# Mutating a minibinder against HypA

The target is the hydrogenase maturation factor HypA from Cyanobacteriota.

Target sequence: MHELSLMEAVRDQALAAARAEGARRIAAISLRVGELSGVEVEALRFAFPVVMAGTIAAAAELRIDLEPAECHCAVCEAPFPAPDGCCDCPRCGTISRRLLRGRDLRLLALEVE

Starting binder sequence: MRIEFEYDEDRNILRVIIRRPGRPPEVYVYNLDDEEDIRNYPGKLDYLHYRGDTGRIVTFRRQ

Co-folded model of the target and the binder:
Amino acid sequence: MHELSLMEAVRDQALAAARAEGARRIAAISLRVGELSGVEVEALRFAFPVVMAGTIAAAAELRIDLEPAECHCAVCEAPFPAPDGCCDCPRCGTISRRLLRGRDLRLLALEVE
Amino acid sequence: MRIEFEYDEDRNILRVIIRRPGRPPEVYVYNLDDEEDIRNYPGKLDYLHYRGDTGRIVTFRRQ
Repeated sequence: MHELSLMEAVRDQALAAARAEGARRIAAISLRVGELSGVEVEALRFAFPVVMAGTIAAAAELRIDLEPAECHCAVCEAPFPAPDGCCDCPRCGTISRRLLRGRDLRLLALEVE
Repeated sequence: MRIEFEYDEDRNILRVIIRRPGRPPEVYVYNLDDEEDIRNYPGKLDYLHYRGDTGRIVTFRRQ
């Protein structure tokens, strides 16, 4: 499962950061998931307890912030929302090739103890 | 304690912010184009950048 591998990368990142600060437990992990990332939030939620089992994050809460997609219109020189990846500028009709946000999965924050 | 990550994609700079109760925040700044900063980064941070058309994965950390 693609989301399982992504969650394993999140685990490795969170554990390394927590250990660098001397933490003994991770209480919460906050992710930002872009609308156009190709990542299914429910699949991340199912993978989370499996991936974190046996680690200092075994009892952690997973918090997910969904990031909407936006494009930049070079003709209008302005951003516009691109729901479902529809990068047609609503003002001029030009199809944008510049996606400003919404395609990534990112680790935002950890709560550690 | 809260550990926050702020990535400036345009400058390729990672900021790591450590917040402890009753203490001022500690801010660590890493230029990810600078090999010395990458080498001195204390964690193994992977950043997954998935693009639906290419499937590319991008990491902060050297392998």

Every structure here is a prediction, and each effect on binding is inferred from how the modelled interface scores, not measured.

## Binder strands 1 and 4 and the loop at position 20

Problem 1. What does I3F do in the binder's first strand?

Solution. It ranks worse, so the starting design remains the running best. F3 keeps isoleucine's contacts with target E21, L110 and V112 and adds A17. However, binder F5 loses A17, and binder P42 loses target A20. The larger ring probably displaces its neighbors from the target helix.

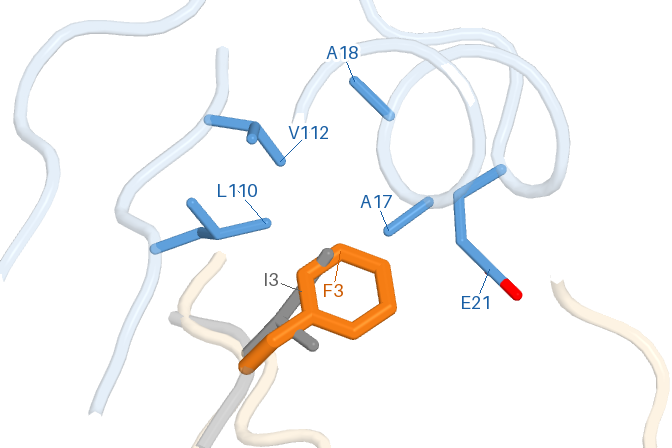
I3F near target A17, E21, L110 and V112, with the old side chain gray, the new one orange and target residues blue. Each close-up shows one of several predicted models, with close polar atoms joined by dashes; some don't hold up in repeat predictions, and the text doesn't count them.

Problem 2. How does Y50N, in strand 4, compare?

Solution. The ranking is essentially unchanged, and the mutation is dropped. Tyrosine rests against target H2, whereas asparagine finds no lasting partner. The pose shifts and binder K44 meets target D12, which may offset the loss.

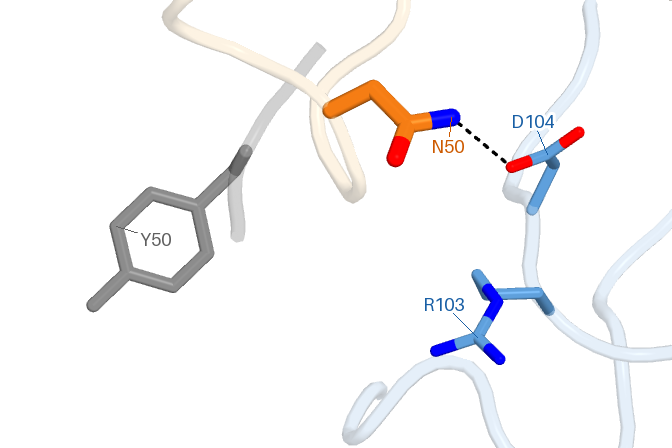
Y50N near target R103 and D104, with the old binder overlaid on the new pose.

Problem 3. What follows from the loop mutation R20Q?

Solution. It is expected to leave affinity about the same and is not kept. Neutral glutamine gives up arginine's salt bridge to target E21 without replacing it. That charge pair seems to contribute little.

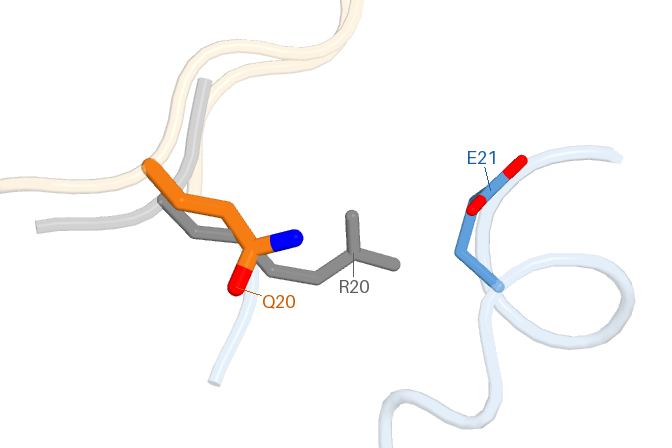
R20Q beside target E21.

Problem 4. How does E4I fare in strand 1?

Solution. It ties with the running best, which stays. Glutamate and isoleucine both only graze target L108 and A109, so a hydrophobic side chain probably has little to bury here.

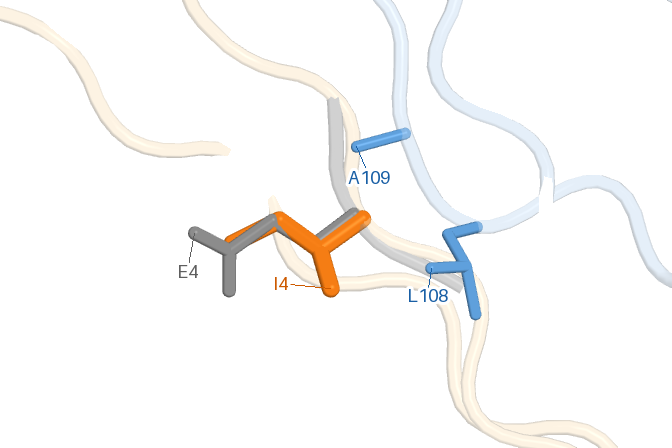
E4I beside target L108 and A109.

Problem 5. What does Y50R do?

Solution. It is computed to be roughly neutral and is set aside. The contact with target H2 disappears, and arginine brings its positive charge near target R103. Neither change looks helpful, and the contacts do not explain the tolerance.

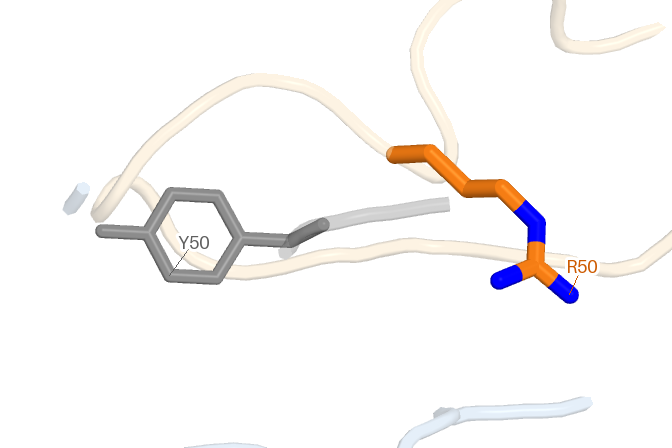
Y50R with the old binder overlaid on the new pose and no target residue near enough to draw.

## Around the target helix and neighboring strand

Problem 6. What is the effect of the loop mutation Y47F?

Solution. It ranks better and becomes the running best. Tyrosine only brushes target L105, but phenylalanine settles against A9, V10 and L105 and makes a backbone hydrogen bond to Q13. Without a hydroxyl to satisfy, the ring can apparently enter this nonpolar patch. Binder K44 also reaches target A16, binder I57 meets target L6, and binder R51 forms a salt bridge with target D104.

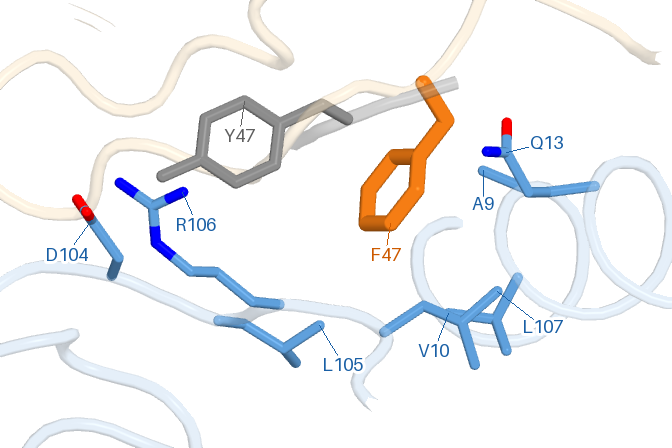
Y47F among target A9, V10, Q13, L105 and L107.

Problem 7. How does F5R in strand 1 compare with the running best?

Solution. It is far inferior by the score and is discarded. The backbone hydrogen bond to target L108 survives, but the packing against A17, L107, A109 and L110 vanishes. Binder F47 also loses target A9 and V10. A charge seems poorly suited to this hydrophobic surface.

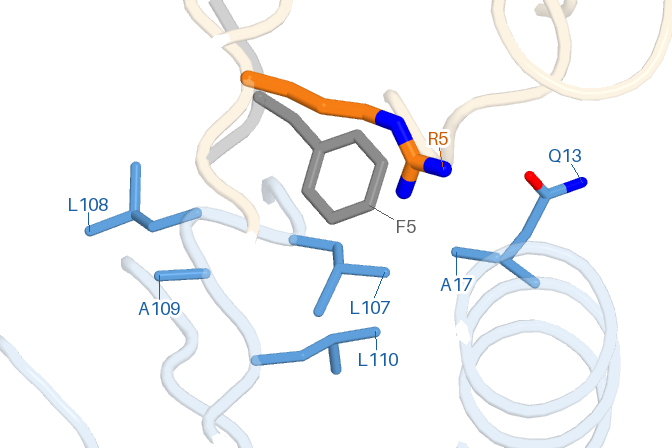
F5R near target A17, L107, L108, A109 and L110.

Problem 8. What happens with Y50W?

Solution. The design ranks about level, so Y50 stays. In the running best, tyrosine hydrogen-bonds to target H2 and also lies against L6, V39 and L105. Tryptophan keeps L6, V39 and the backbone bond to L105, and it adds S37 while losing H2. The exchange appears even.

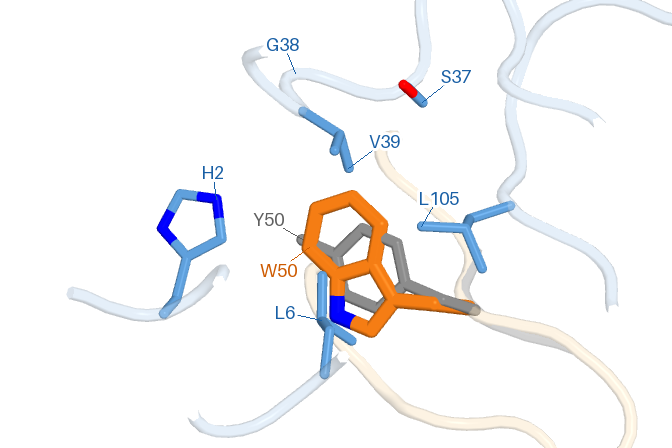
Y50W near target H2, L6, S37, V39 and L105.

Problem 9. What does P42W do in its loop?

Solution. It is expected to reduce affinity and is not adopted. Tryptophan keeps proline's contact with target A20 and adds A17, but binder K44 loses target A16. Replacing a compact, rigid residue with a bulky one may disturb how the loop sits on the helix.

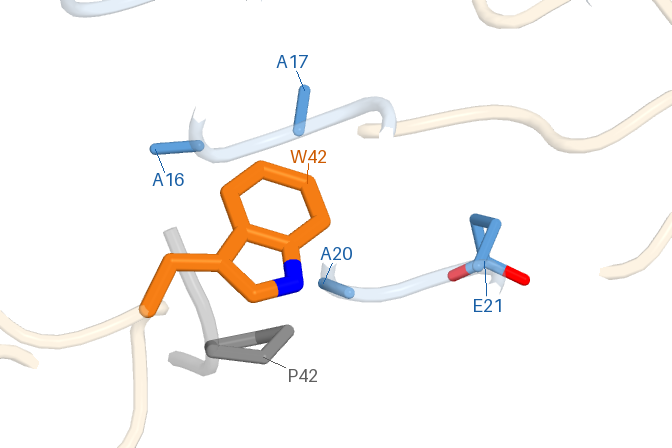
P42W beside target A16, A17, A20 and E21.

Problem 10. How does F5L fare?

Solution. The score hardly moves, and F5 is retained. Leucine holds target L107 and the backbone bond to L108, though it no longer reaches A17, A109 or L110. Set beside F5R, this suggests that being nonpolar matters more here than being aromatic.

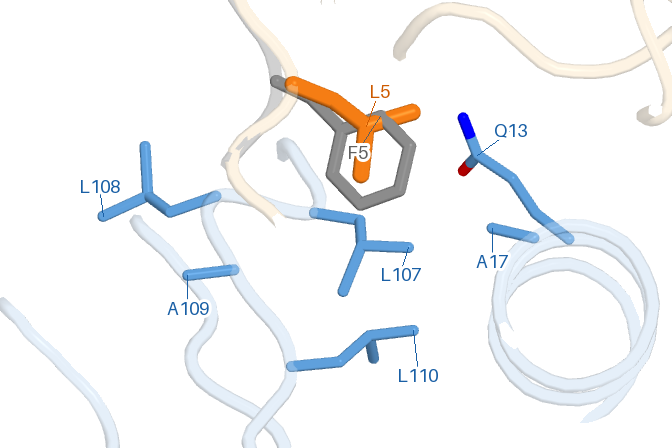
F5L near target A17, L107, L108 and L110.

Problem 11. What comes of the loop mutation Y41H?

Solution. It is computed to be unfavorable, so the running best stands. Tyrosine only skims target Q13, and histidine has no stable contact. The losses lie elsewhere, as binder F5, P42 and K44 leave target A17, A20 and A16, respectively. Y41 may support the loop's shape.

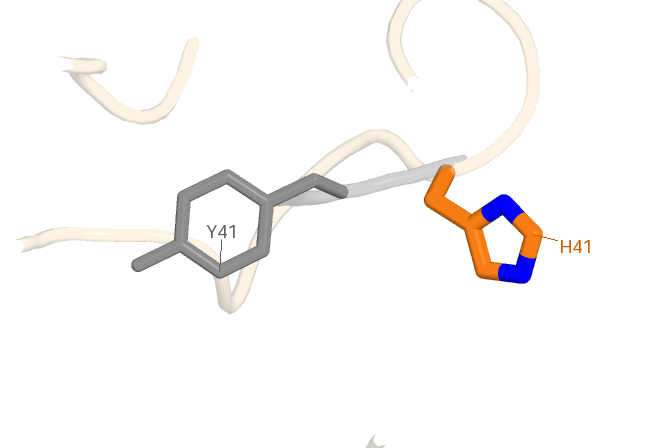
Y41H with the old binder overlaid on the new pose and no target residue within drawing range.

## Along the target strand from R103 to V112

Problem 12. What do I3R/H49W, in strands 1 and 4, do together?

Solution. The pair ranks far worse and is dropped. R3 gains a salt bridge to target E21 but abandons the hydrophobic contacts with L110 and V112. W49 lies against target D104 and R106 without histidine's hydrogen bond to D104. Lost packing at position 3 is a plausible cause, but neither mutation is tested alone.

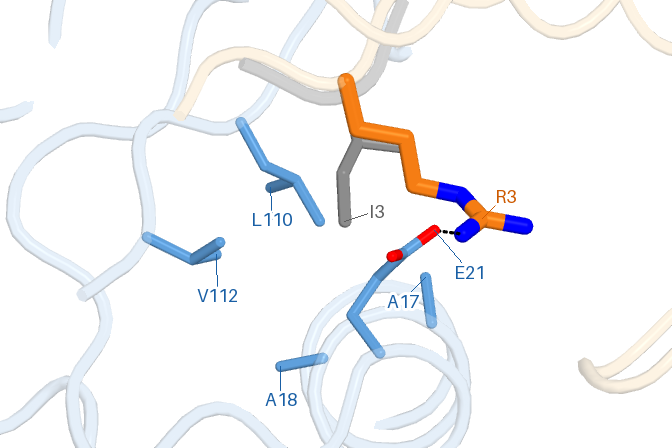
I3R near target E21, L110 and V112.

Problem 13. What is the effect of H49N?

Solution. No real change in affinity is predicted, and H49 stays. Asparagine preserves both the hydrogen bond to target D104 and the contact with R106, so its amide seems an adequate stand-in for the ring.

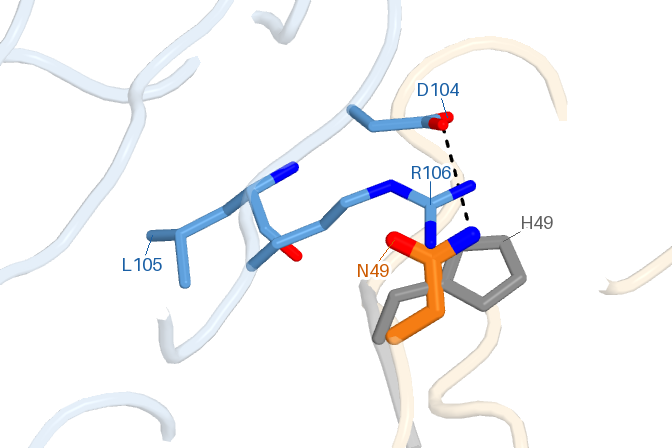
H49N beside target D104, L105 and R106.

Problem 14. How does R51S/F60Y, in strand 4 and a loop, compare?

Solution. It is superior by the score, and both mutations join the running best. R51 forms a salt bridge with target D104 but also presses against the positive R103, while serine scarcely meets either. Position 60 has no persistent target contact as either residue. Relief of charge repulsion could explain the gain, though the two effects cannot be separated.

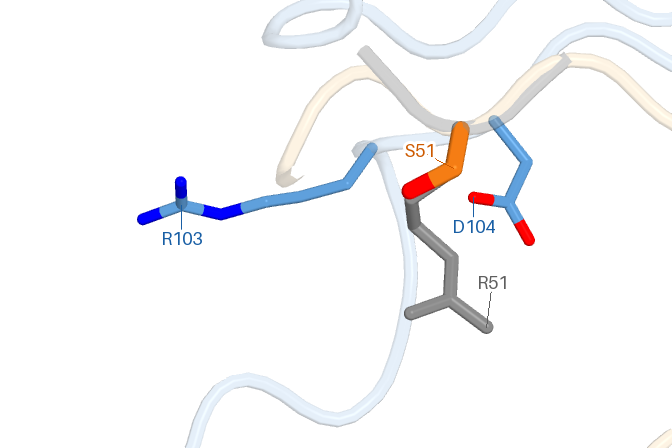
R51S beside target R103 and D104.

## The binder loop leading into strand 4

Problem 15. What does G43E do in this loop?

Solution. It is expected to reduce affinity sharply and is discarded. Glycine lies lightly against target A16, while glutamate makes no lasting contact. Binder P42 loses target A20, and binder K44 loses both target A16 and its backbone bond to Q13. The loop may depend on glycine's small size or backbone freedom.

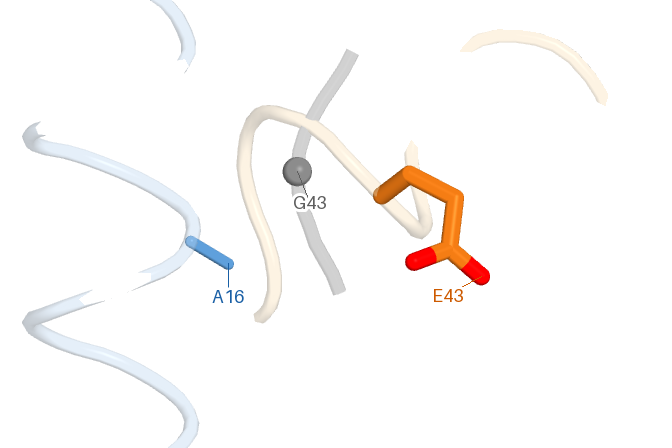
G43E beside target A16.

Problem 16. How does F47Y fare in the running best?

Solution. It ranks far worse, so F47 remains. Tyrosine loses target A9, V10, L105 and the backbone bond to Q13, and only grazes Q13, R106 and L107. This mirrors step 6 and supports the inference that the patch disfavors a hydroxyl.

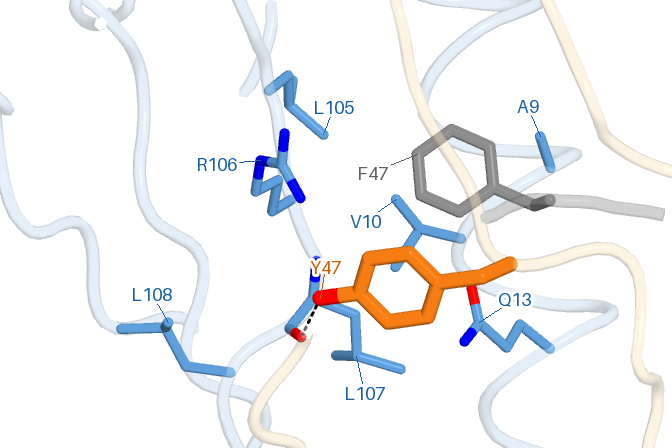
F47Y among target A9, V10, Q13, L105, R106 and L107.

Problem 17. What follows from H49V in strand 4?

Solution. It is computed to be favorable and is carried into the running best. Histidine by this point touches only target R106, whereas valine lies against both D104 and R106. Asparagine reaches both in step 13 without a gain, so valine's preference for strand conformations may be the added benefit.

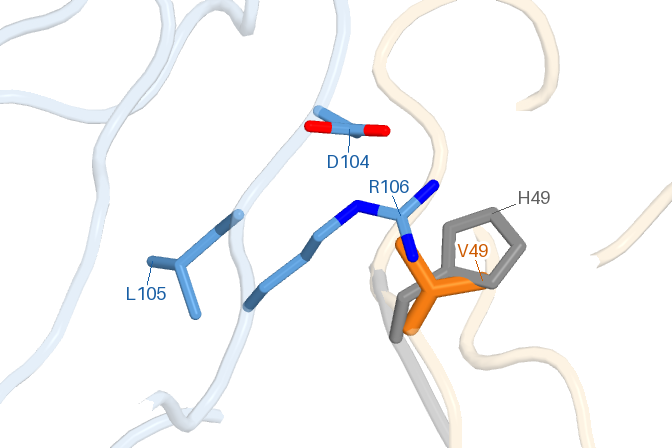
H49V beside target D104, L105 and R106.

## Binder strand 1 and its surroundings

Problem 18. What does M1F/R2Y do at the binder's N-terminus?

Solution. The pair is far inferior by the score and is not kept. F1 preserves methionine's contacts with target E21 and V112, including the backbone bond to V112. Y2 still touches target E111 but loses the salt bridge, while also ending the like-charge approach to R63. The missing bridge may matter, but the ring at position 1 could also be responsible.

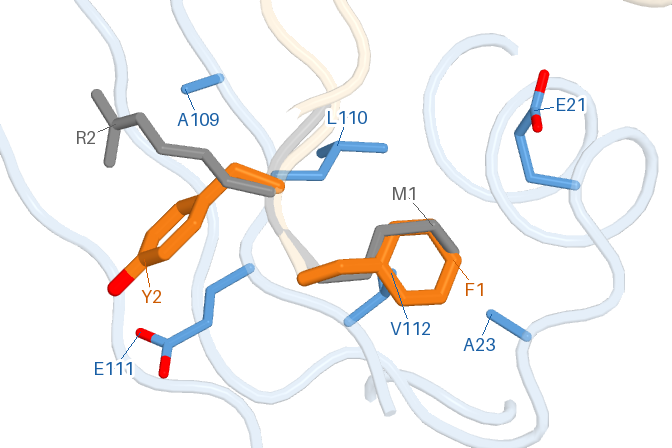
M1F/R2Y near target E21, L110, E111 and V112.

Problem 19. What is the effect of F5Y/K44A, in strand 1 and a loop?

Solution. It is computed to be strongly unfavorable, leaving the running best unchanged. Y5 keeps target L107 and L110 but loses A17. A44 keeps target A16 but loses the backbone bond to Q13. Binder I3 also parts from target E21 and V112, and binder I18 from E21. A hydroxyl on the hydrophobic face or a loosened loop could each contribute.

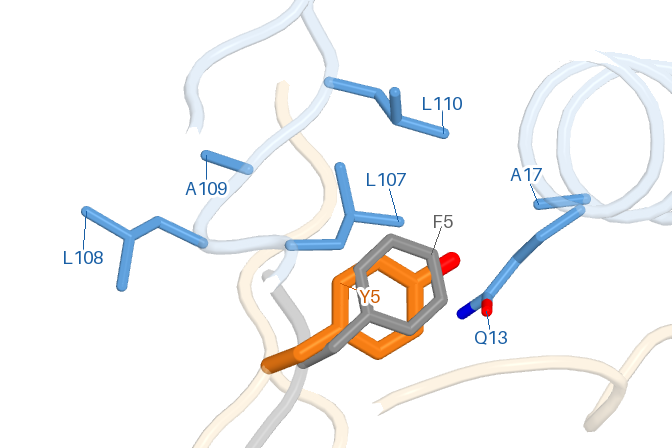
F5Y near target Q13, A17, L107 and L110.

## What HypA wants from a binder

The overall best design comes from step 17. It carries Y47F/H49V/R51S/F60Y and ranks far better than the start, with a confidently predicted interface.

Final binder sequence: MRIEFEYDEDRNILRVIIRRPGRPPEVYVYNLDDEEDIRNYPGKLDFLVYSGDTGRIVTYRRQ

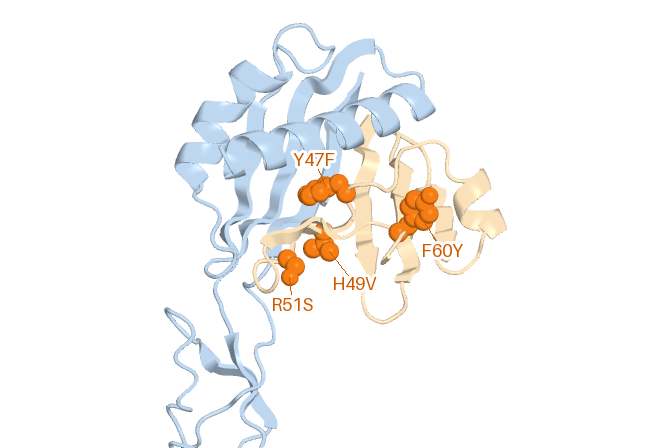
The final complex, with the target pale blue, the binder pale orange and side chains that differ from the start shown as orange spheres.

The predictions favor a binder that pairs its backbone with the target's strand. Binder M1, I3, F5 and Y50 hydrogen-bond this way to target V112, L110, L108 and L105, respectively, and binder G52 adds a bond to target R103.

Nonpolar side chains between that strand and the target helix appear to carry the interface. The clearest preference is for phenylalanine at binder position 47, against target A9, V10 and L105. Position 3 does better with isoleucine than phenylalanine, and position 5 accepts phenylalanine or leucine. Valine is the best residue tried at position 49. Serine at 51 belongs to the favored design, although it is tested only alongside F60Y.

The models also favor keeping binder Y41, P42 and G43, which seem to hold the loop against target A16 and A20. Retaining binder R2 opposite target E111 is prudent, on less direct evidence. Positions 4, 20 and 50 tolerate the substitutions tried.

The changes to avoid, according to the predictions, are a hydroxyl on the ring at 47, a positive charge at 5, and extra bulk at 3, 42 or 43. An added contact is no sure gain when it costs neighboring residues their hold on the helix.